# Nanobody mutants against a cystatin-B-like protein

The target is the cystatin-B-like protein of *Misgurnus anguillicaudatus*.

Target sequence: MASNWSSEKEATPEIQEICNRMKPFAEGSVGLTFSVFIAKQYIFQFNEDTHKMKYSIRVQGQDYYIHLEVAKSPVEELKFINCLLPRTADDPLPHF

Starting nanobody, numbered sequentially along the chain: QVQLVESGGGLVQPGGSLRLSCAASGFLLSDYFVSWVRQAPGEGFEWVSSITRGGNTLDGDSAKGRFTTSRDDAKNTLYLQMSNLQPEDTGVYYCATLELSARGRGSGSWGQGTQVTVSS

Structure prediction before any mutation:
């Protein structure tokens, strides 16, 4: 049974901590250093069958945004899936 | 007609310097996130640096401390000032308007590239 994605929510300290842990992976994936990396909004999907959580997060850089994709399960640590830049504040967060 | 033209490459000795230029026509560079990308012989592409629409720079690991990216909006031209060049900096240097992602490059405009050769 696939779950629907949530509506957009404002980032919480927990979401910011996810971003902080994923930042080195996002930087490594594109070969750049991000001096500003502040979580703004997110959506999530929870799969009741696998208990997997997916996060799609709008992260603020200097004068651009990054869309960050992260997965989590009960038995696995957070996993970096993708980042995409540059984005605008109005670009919808991707479902993945 | 959208066009990006790189220039300023050449042969230099280790420790030398070059300034690369990227002239844009048909659009304003200041409307885009623009990157310098390079490709060494037999290797994939490597991001060197990017400049945001507001003029903020993001440096790649290999560029940090040695290369400076800037944009002259009046001339619609992007620059890469390279210093202390080493043989591993040899390659074709491109400027490009690209989205960046973990899955690789998105769509965008590329120039034809300019060759940089660092050899003793």
């Amino acid at each position: 049974m696939a779950s629907n994605w949530s509506s957009e929510k404002e980032a919480t300290p927990e979401i910011q901590e996810i971003c902080n842990r994923m930042k080195p992976f996002a930087e490594g994936s594109v070969g750049l250093t991000f001096s500003v990396f502040i979580a703004k909004q997110y959506i999530f999907q929870f799969n009741e069958d696998t208990h997997k959580m997916k996060y799609s997060i709008r992260v603020q850089g200097q004068d651009y945004y990054i869309h960050l994709e992260v997965a989590k399960s009960p038995v696995e640590e957070l996993k970096f899936i993708n980042c995409l830049l540059p984005r605008t504040a109005d670009d919808p967060l991707p479902h993945f | 007609q959208v066009q990006l033209v790189e220039s300023g490459g050449g042969l230099v000795q280790p420790g030398g310097s070059l300034r690369l230029s990227c002239a844009a026509s048909g659009f304003l560079l200041s409307d885009y996130f623009v990157s310098w990308v390079r490709q060494a012989p037999g290797e994939g592409f490597e991001w060197v640096s990017s400049i945001t629409r507001g003029g903020n720079t993001l440096d790649g690991d290999s560029a940090k401390g040695r290369f400076t990216t800037s944009r002259d909006d009046a001339k619609n031209t992007l620059y890469l000032q390279m210093s202390n060049l080493q043989p591993e900096d040899t390659g074709v240097y491109y400027c490009a308007t690209l989205e960046l992602s973990a899955r690789g490059r998105g769509s965008g405009s590329w120039g034809q590239g300019t060759q940089v050769t660092v050899s003793s």

Every structure and outcome here is a computer prediction, not a laboratory measurement.

## p.Leu100Tyr

True or false: p.Leu100Tyr boosts the binder's predicted affinity for the target.

False; it drops sharply, and the starting design remains the incumbent. Leu100 in CDR3 nestles against the target's Val30, Leu32 and Leu85, with a backbone hydrogen bond to Leu85. The mutant cannot be placed reliably on the target. Tyrosine's long, rigid ring and polar tip probably suit this hydrophobic patch poorly.

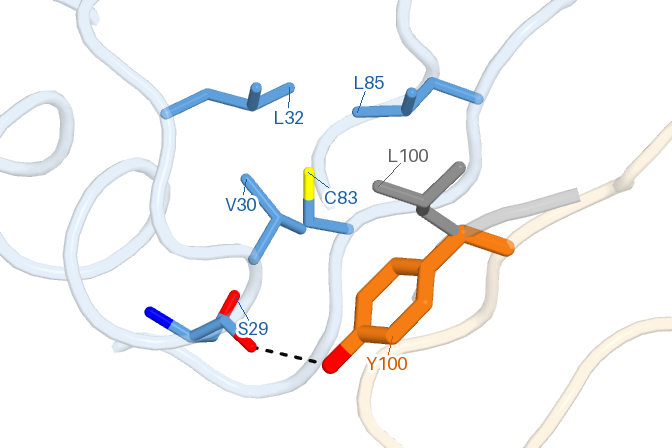
p.Leu100Tyr beside target Ser29, Val30, Leu32, Cys83 and Leu85, with the old side chain gray, the new one orange and target residues blue. The close-ups each come from a single predicted structure, whose polar contacts are dashed; some don't hold up in repeat predictions, and the text doesn't count them.

## p.Phe33Leu + p.Leu98Met

Is a colleague right to expect poorer binding from p.Phe33Leu + p.Leu98Met than from the incumbent?

Yes, predicted binding is far poorer. Phe33 in CDR1 rests against target Leu85 and Pro86, while Leu98 in CDR3 only grazes Pro86. No dependable complex emerges for the mutant. Losing an aromatic face against proline is a plausible cause, but the mutations are not tested separately.

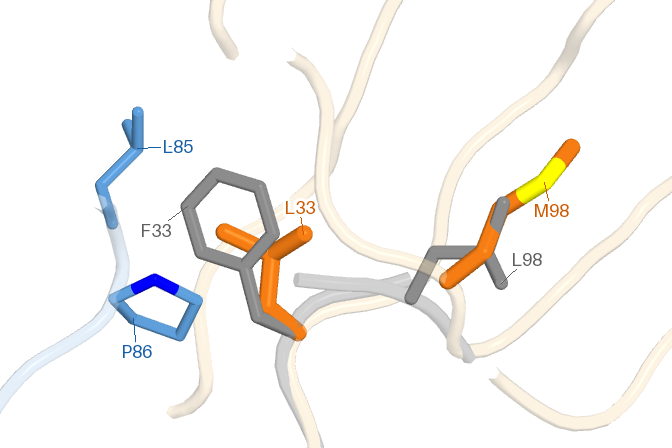
p.Phe33Leu + p.Leu98Met, overlaid on the earlier pose, with target Leu85 and Pro86.

## p.Phe33Val + p.Ser101Leu

You need a binder predicted to be at least as good as the incumbent. Does p.Phe33Val + p.Ser101Leu clear that bar?

No, it falls far short. Valine has less reach than phenylalanine toward target Leu85 and Pro86, and leucine adds bulk where CDR3's small Ser101 meets target Leu84. The binding mode becomes uncertain, and a gap, crowding or both could be responsible.

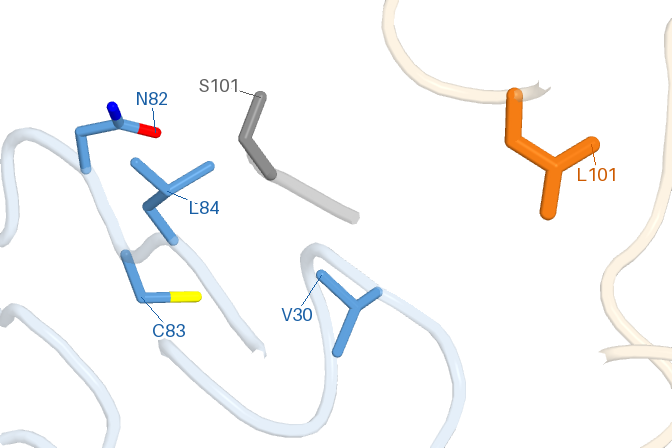
p.Ser101Leu, overlaid on the earlier pose, with target Val30, Asn82, Cys83 and Leu84.

## p.Leu58Arg + p.Ser101Thr

Which better describes p.Leu58Arg + p.Ser101Thr in the predictions: stronger than the incumbent, or weaker?

Much weaker. Leu58 in CDR2 sits among target Leu32, Phe34 and Tyr64, a greasy setting likely to resist arginine's charge. Threonine also adds a branch beside target Leu84. With no trustworthy pose for the mutant, their effects cannot be separated.

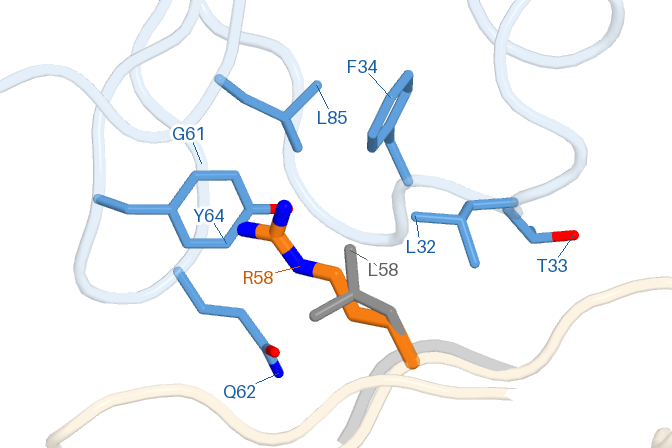
p.Leu58Arg, overlaid on the earlier pose, with target residues including Leu32, Phe34 and Tyr64.

## p.Glu99Gly + p.Ser101Asn

If you try p.Glu99Gly + p.Ser101Asn, what do you expect of the modelled binding?

A steep decline. Glu99 in CDR3 forms a salt bridge with target Arg87, which glycine cannot make, and asparagine enlarges the side chain facing target Leu84. The mutant finds no settled position. The missing charge pair and a looser loop may contribute, as may the larger residue at 101.

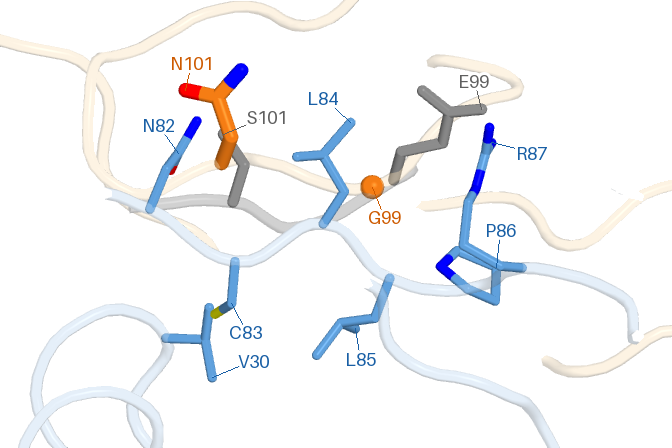
p.Glu99Gly + p.Ser101Asn with target residues including Leu84, Pro86 and Arg87.

## p.Asn56Ser

Is p.Asn56Ser predicted to bind less well than the incumbent?

Yes, less well. Asn56 in CDR2 lies against target Gln62 and hydrogen-bonds to Asp63, whereas serine merely brushes Asp63. Binder Glu99 gains contact with target Leu84, without making up the difference. Serine seems too short to cover this loop.

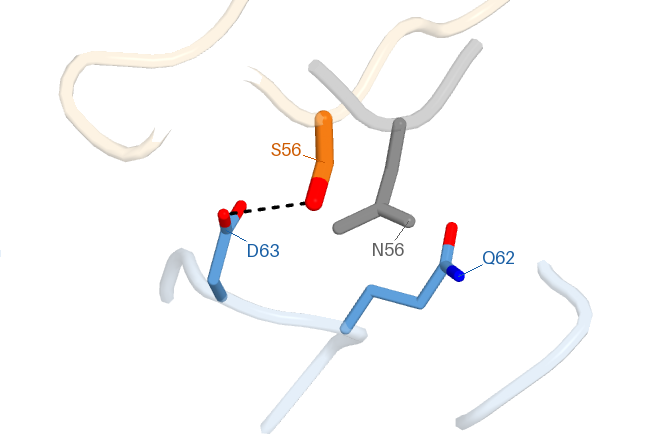
p.Asn56Ser with target Gln62 and Asp63.

## p.Asp59Ser

True or false: p.Asp59Ser raises predicted affinity.

False; it stays about level, and the incumbent stands. Asp59 in CDR2 skims target Gly31, Leu32 and Thr33. With serine, the backbone here hydrogen-bonds to that of Thr33. An added bond evidently need not bring a gain, and this side chain appears to matter little.

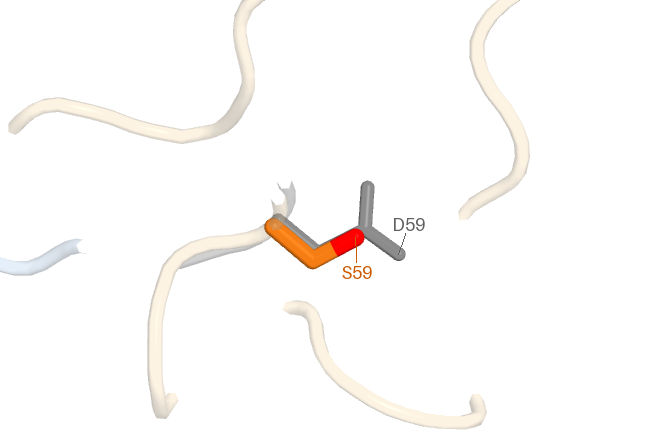
p.Asp59Ser, with no target residue close enough to be drawn.

## p.Asn56Tyr + p.Asp59Gln

Your colleague expects p.Asn56Tyr + p.Asp59Gln to bind more poorly than the incumbent. Do the predictions agree?

No, it is predicted to bind more strongly and becomes the incumbent. Tyr56 gives up the hydrogen bond to target Asp63 but lies against both Gln62 and Asp63. Gln59 pairs its backbone with target Thr33, and binder Asp61 does likewise with target Gly31, while binder Thr52 loses some contact with Asp63. Broader coverage by the ring may help, though neither mutation is tested alone.

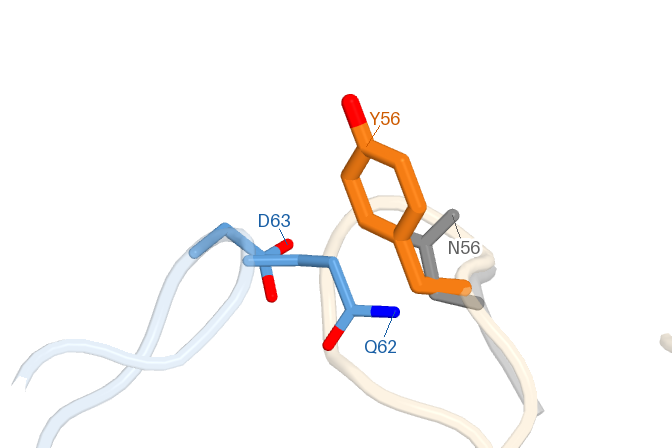
p.Asn56Tyr with target Gln62 and Asp63.

## p.Leu58Ile

Does p.Leu58Ile at least match the incumbent's predicted binding?

No, it falls short. Isoleucine keeps the contacts with target Leu32 and Tyr64 but loses Phe34. It is the same size as leucine but branches nearer the backbone, suggesting that this site needs the right shape as well as hydrophobicity.

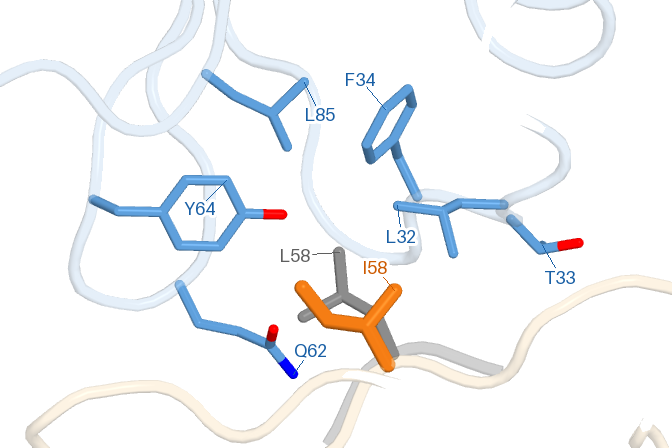
p.Leu58Ile with target residues including Leu32, Phe34 and Tyr64.

## p.Arg53Pro + p.Ala102Gly

Is p.Arg53Pro + p.Ala102Gly modelled as a stronger binder than the incumbent, or a weaker one?

A far weaker one. Position 53 in CDR2 only grazes target Asp63, before and after. In CDR3, Gly102 keeps the backbone hydrogen bonds to target Asn82 and Cys83 but loses alanine's snug contact with Phe80 and Asn82. Binder Ser101 trades contact with target Leu84 for a hydrogen bond to Asn82, Leu100 leaves target Leu32, and Asp61 releases target Gly31. The missing methyl may unsettle CDR3, although proline could also strain CDR2.

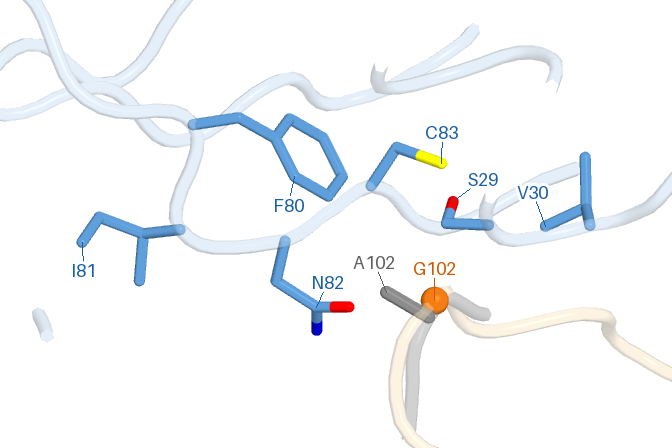
p.Ala102Gly with target residues including Phe80, Asn82 and Cys83.

## p.Thr52Ile

What change in predicted binding would you anticipate from p.Thr52Ile?

A large decline. Thr52 in CDR2 hydrogen-bonds to target Asp63 and leans against Tyr64. The mutant yields no reliable complex. Isoleucine is bulkier and has no hydroxyl, so it probably crowds the site while depriving the carboxylate of a partner.

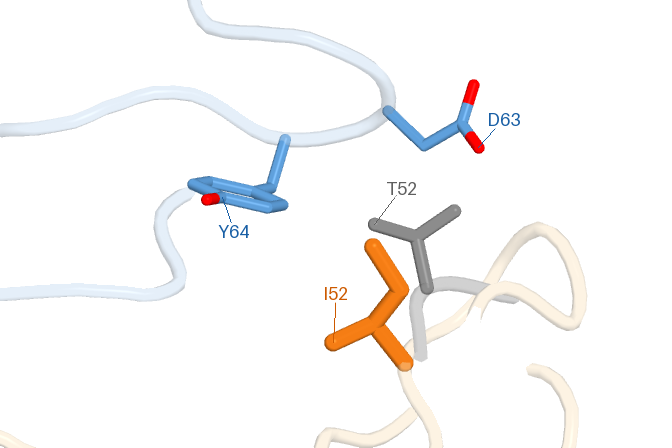
p.Thr52Ile with target Asp63 and Tyr64.

## p.Leu98Gly

Does p.Leu98Gly bind less well than the incumbent in the predictions?

No, it binds better and becomes the incumbent. Leu98 only brushes target Pro86, and glycine makes no consistent contact. Neighbouring Glu99 now settles against Pro86, although binder Leu100 loses target Leu32 and Asp61 loses its bond to target Gly31. Extra room or flexibility may let CDR3 seat itself better.

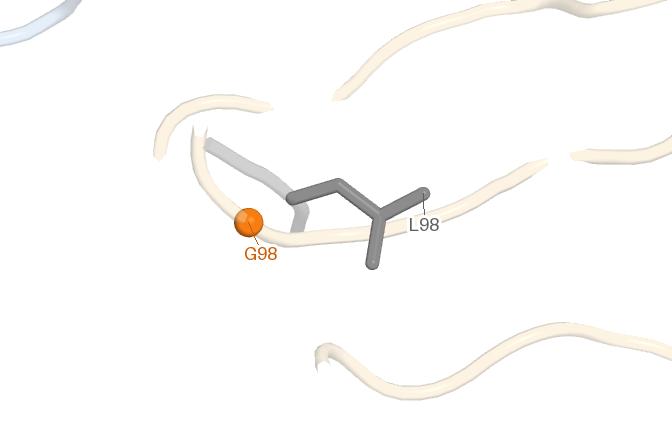
p.Leu98Gly, with no target residue close enough to be drawn.

## p.Phe33Tyr + p.Thr52Phe

True or false: p.Phe33Tyr + p.Thr52Phe increases predicted affinity.

False; it falls steeply. Tyrosine adds a hydroxyl to the ring facing target Leu85 and Pro86, while phenylalanine replaces the hydroxyl-bearing threonine at target Asp63 and Tyr64. The mutant's placement is uncertain. The result echoes p.Thr52Ile, so position 52 could account for it, leaving Tyr33's own effect unknown.

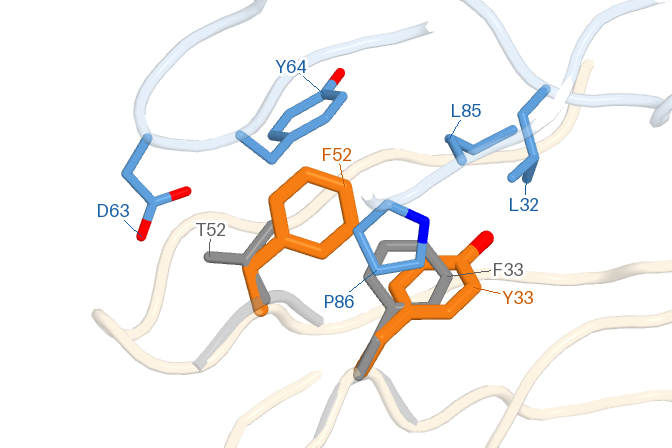
p.Phe33Tyr + p.Thr52Phe, overlaid on the earlier pose, with target Leu32, Asp63, Tyr64, Leu85 and Pro86.

## p.Tyr56Gln

Would you side with a colleague who expects p.Tyr56Gln to bind more poorly than the incumbent?

No, predicted binding is comparable, and Tyr56 stays. Glutamine also lies against target Gln62 and Asp63, and adds a hydrogen bond to Gln62. Together with the serine result, this suggests that reach matters more here than an aromatic ring.

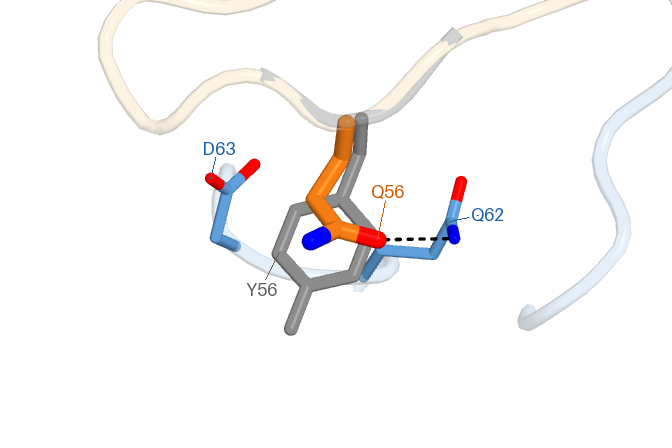
p.Tyr56Gln with target Gln62 and Asp63.

## p.Ser101Asn + p.Ala102Arg

Does p.Ser101Asn + p.Ala102Arg meet the bar set by the incumbent's predicted binding?

No, it falls below it. Asn101 only skims target Leu84 and nearby residues. Arg102 meets target Ser29, abandoning alanine's contact with Phe80 and its backbone bonds to Asn82 and Cys83. Binder Arg103 loses target Asn82, and Glu99 shifts from target Pro86 toward Arg87. Gains by binder Phe33 at target Tyr64 and Asp61 at target Gly31 do not compensate. The larger pair probably pushes CDR3 off the target's strand.

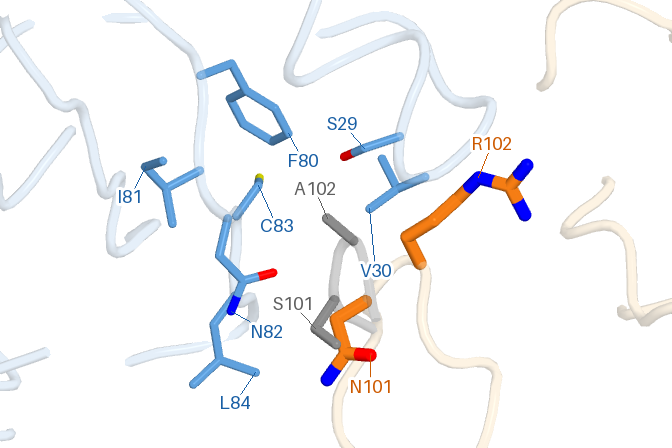
p.Ser101Asn + p.Ala102Arg with target residues including Ser29, Phe80, Asn82, Cys83 and Leu84.

## p.Gln59Asp + p.Gly104Asn

Should p.Gln59Asp + p.Gly104Asn be a stronger or a weaker binder than the incumbent?

It is predicted to be stronger, and becomes the incumbent. The restored Asp59 keeps the backbone bond to target Thr33, and CDR3 position 104 has no lasting contact before or after. Elsewhere, the binder's framework Lys64 now touches and hydrogen-bonds to target Thr33, Arg105 bonds to the backbone of target Val30, and Trp47 leaves target Leu32. The benefit seems indirect, perhaps through loop shape, and cannot be assigned to either mutation.

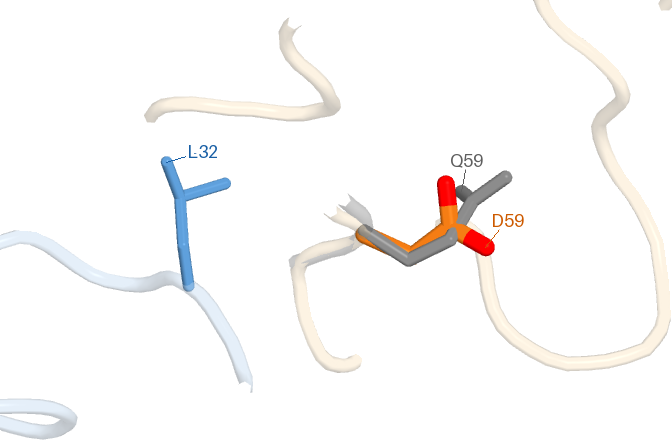
p.Gln59Asp with target Leu32.

## p.Ser50Glu + p.Gly55Thr

With p.Ser50Glu + p.Gly55Thr, what happens to modelled binding?

It declines sharply. These CDR2 residues make only glancing contact, Ser50 with target Leu32 and Gly55 with target Asp63, yet the mutant has no dependable pose. Glutamate may bury a charge near the leucine, or threonine may distort a turn that needs glycine.

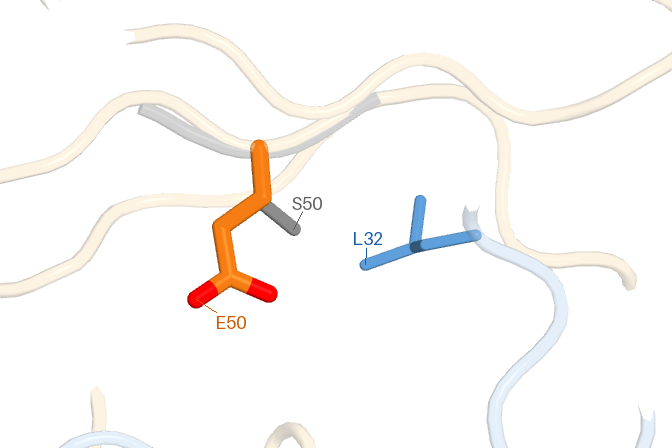
p.Ser50Glu, overlaid on the earlier pose, with target Leu32.

## p.Ser50Gly + p.Arg53Val

Is predicted binding worse for p.Ser50Gly + p.Arg53Val than for the incumbent?

Yes, much worse. The light contacts of Ser50 with target Leu32 and Arg53 with target Asp63 disappear. Binder Phe33 also loses target Leu85, Thr52 loses target Tyr64, and Gly54 loses its backbone bond to Asp63. Binder Trp47 and Asp61 gain contact with target Leu32, and Asp61 bonds to target Gly31. The binder seems to shift, suggesting that one or both original residues help position CDR2.

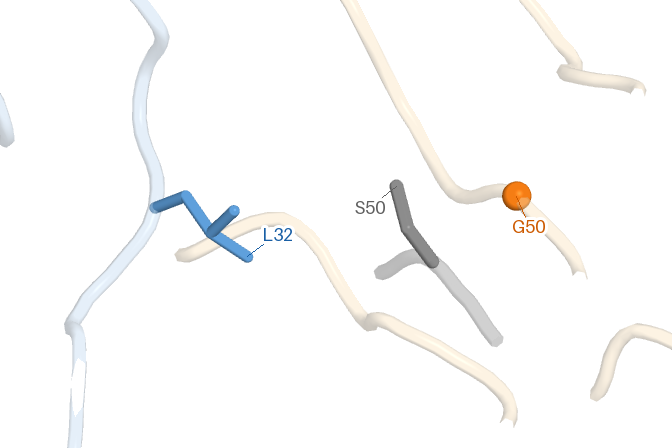
p.Ser50Gly with target Leu32.

## The resulting design

The best design carries p.Asn56Tyr + p.Leu98Gly + p.Gly104Asn, with position 59 back at aspartate. It is predicted to bind far better than the starting nanobody, through a confidently modelled interface.

Final sequence: QVQLVESGGGLVQPGGSLRLSCAASGFLLSDYFVSWVRQAPGEGFEWVSSITRGGYTLDGDSAKGRFTTSRDDAKNTLYLQMSNLQPEDTGVYYCATGELSARNRGSGSWGQGTQVTVSS

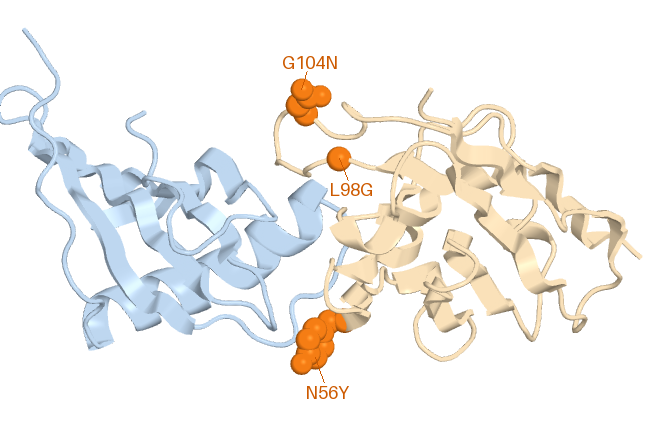
The whole final complex, with the target pale blue, the binder pale orange and side chains that differ from the start as orange spheres.

## What this target wants from a binder

The predictions favor well-fitted hydrophobic side chains: binder Leu100 against target Val30 and Leu85, Leu58 against target Leu32, Phe34 and Tyr64, and Phe33 against target Leu85 and Pro86. The evidence for Phe33 comes only from combined mutations.

At the target's Gln62–Tyr64 loop, they favor a small hydrogen-bond donor at binder position 52, the backbone bond from Gly54, and a long side chain such as tyrosine or glutamine at 56. Along the target's Phe80–Arg87 stretch, they favor a CDR3 held close by backbone bonds, with glycine at 98, small Ser101 and Ala102, and Glu99 opposite target Arg87. Binder Asp59, Lys64 and Arg105 add hydrogen bonds at target Thr33 and Val30.

The predictions argue against tyrosine at binder position 100, isoleucine at 58, bulky hydrophobic residues at 52 and serine at 56. Less directly, they discourage charge at 58, added bulk at 101 or 102, glycine at 99 or 102, and changes at 50, 53 and 55, where even slight contact with the target does not make a residue safe to replace.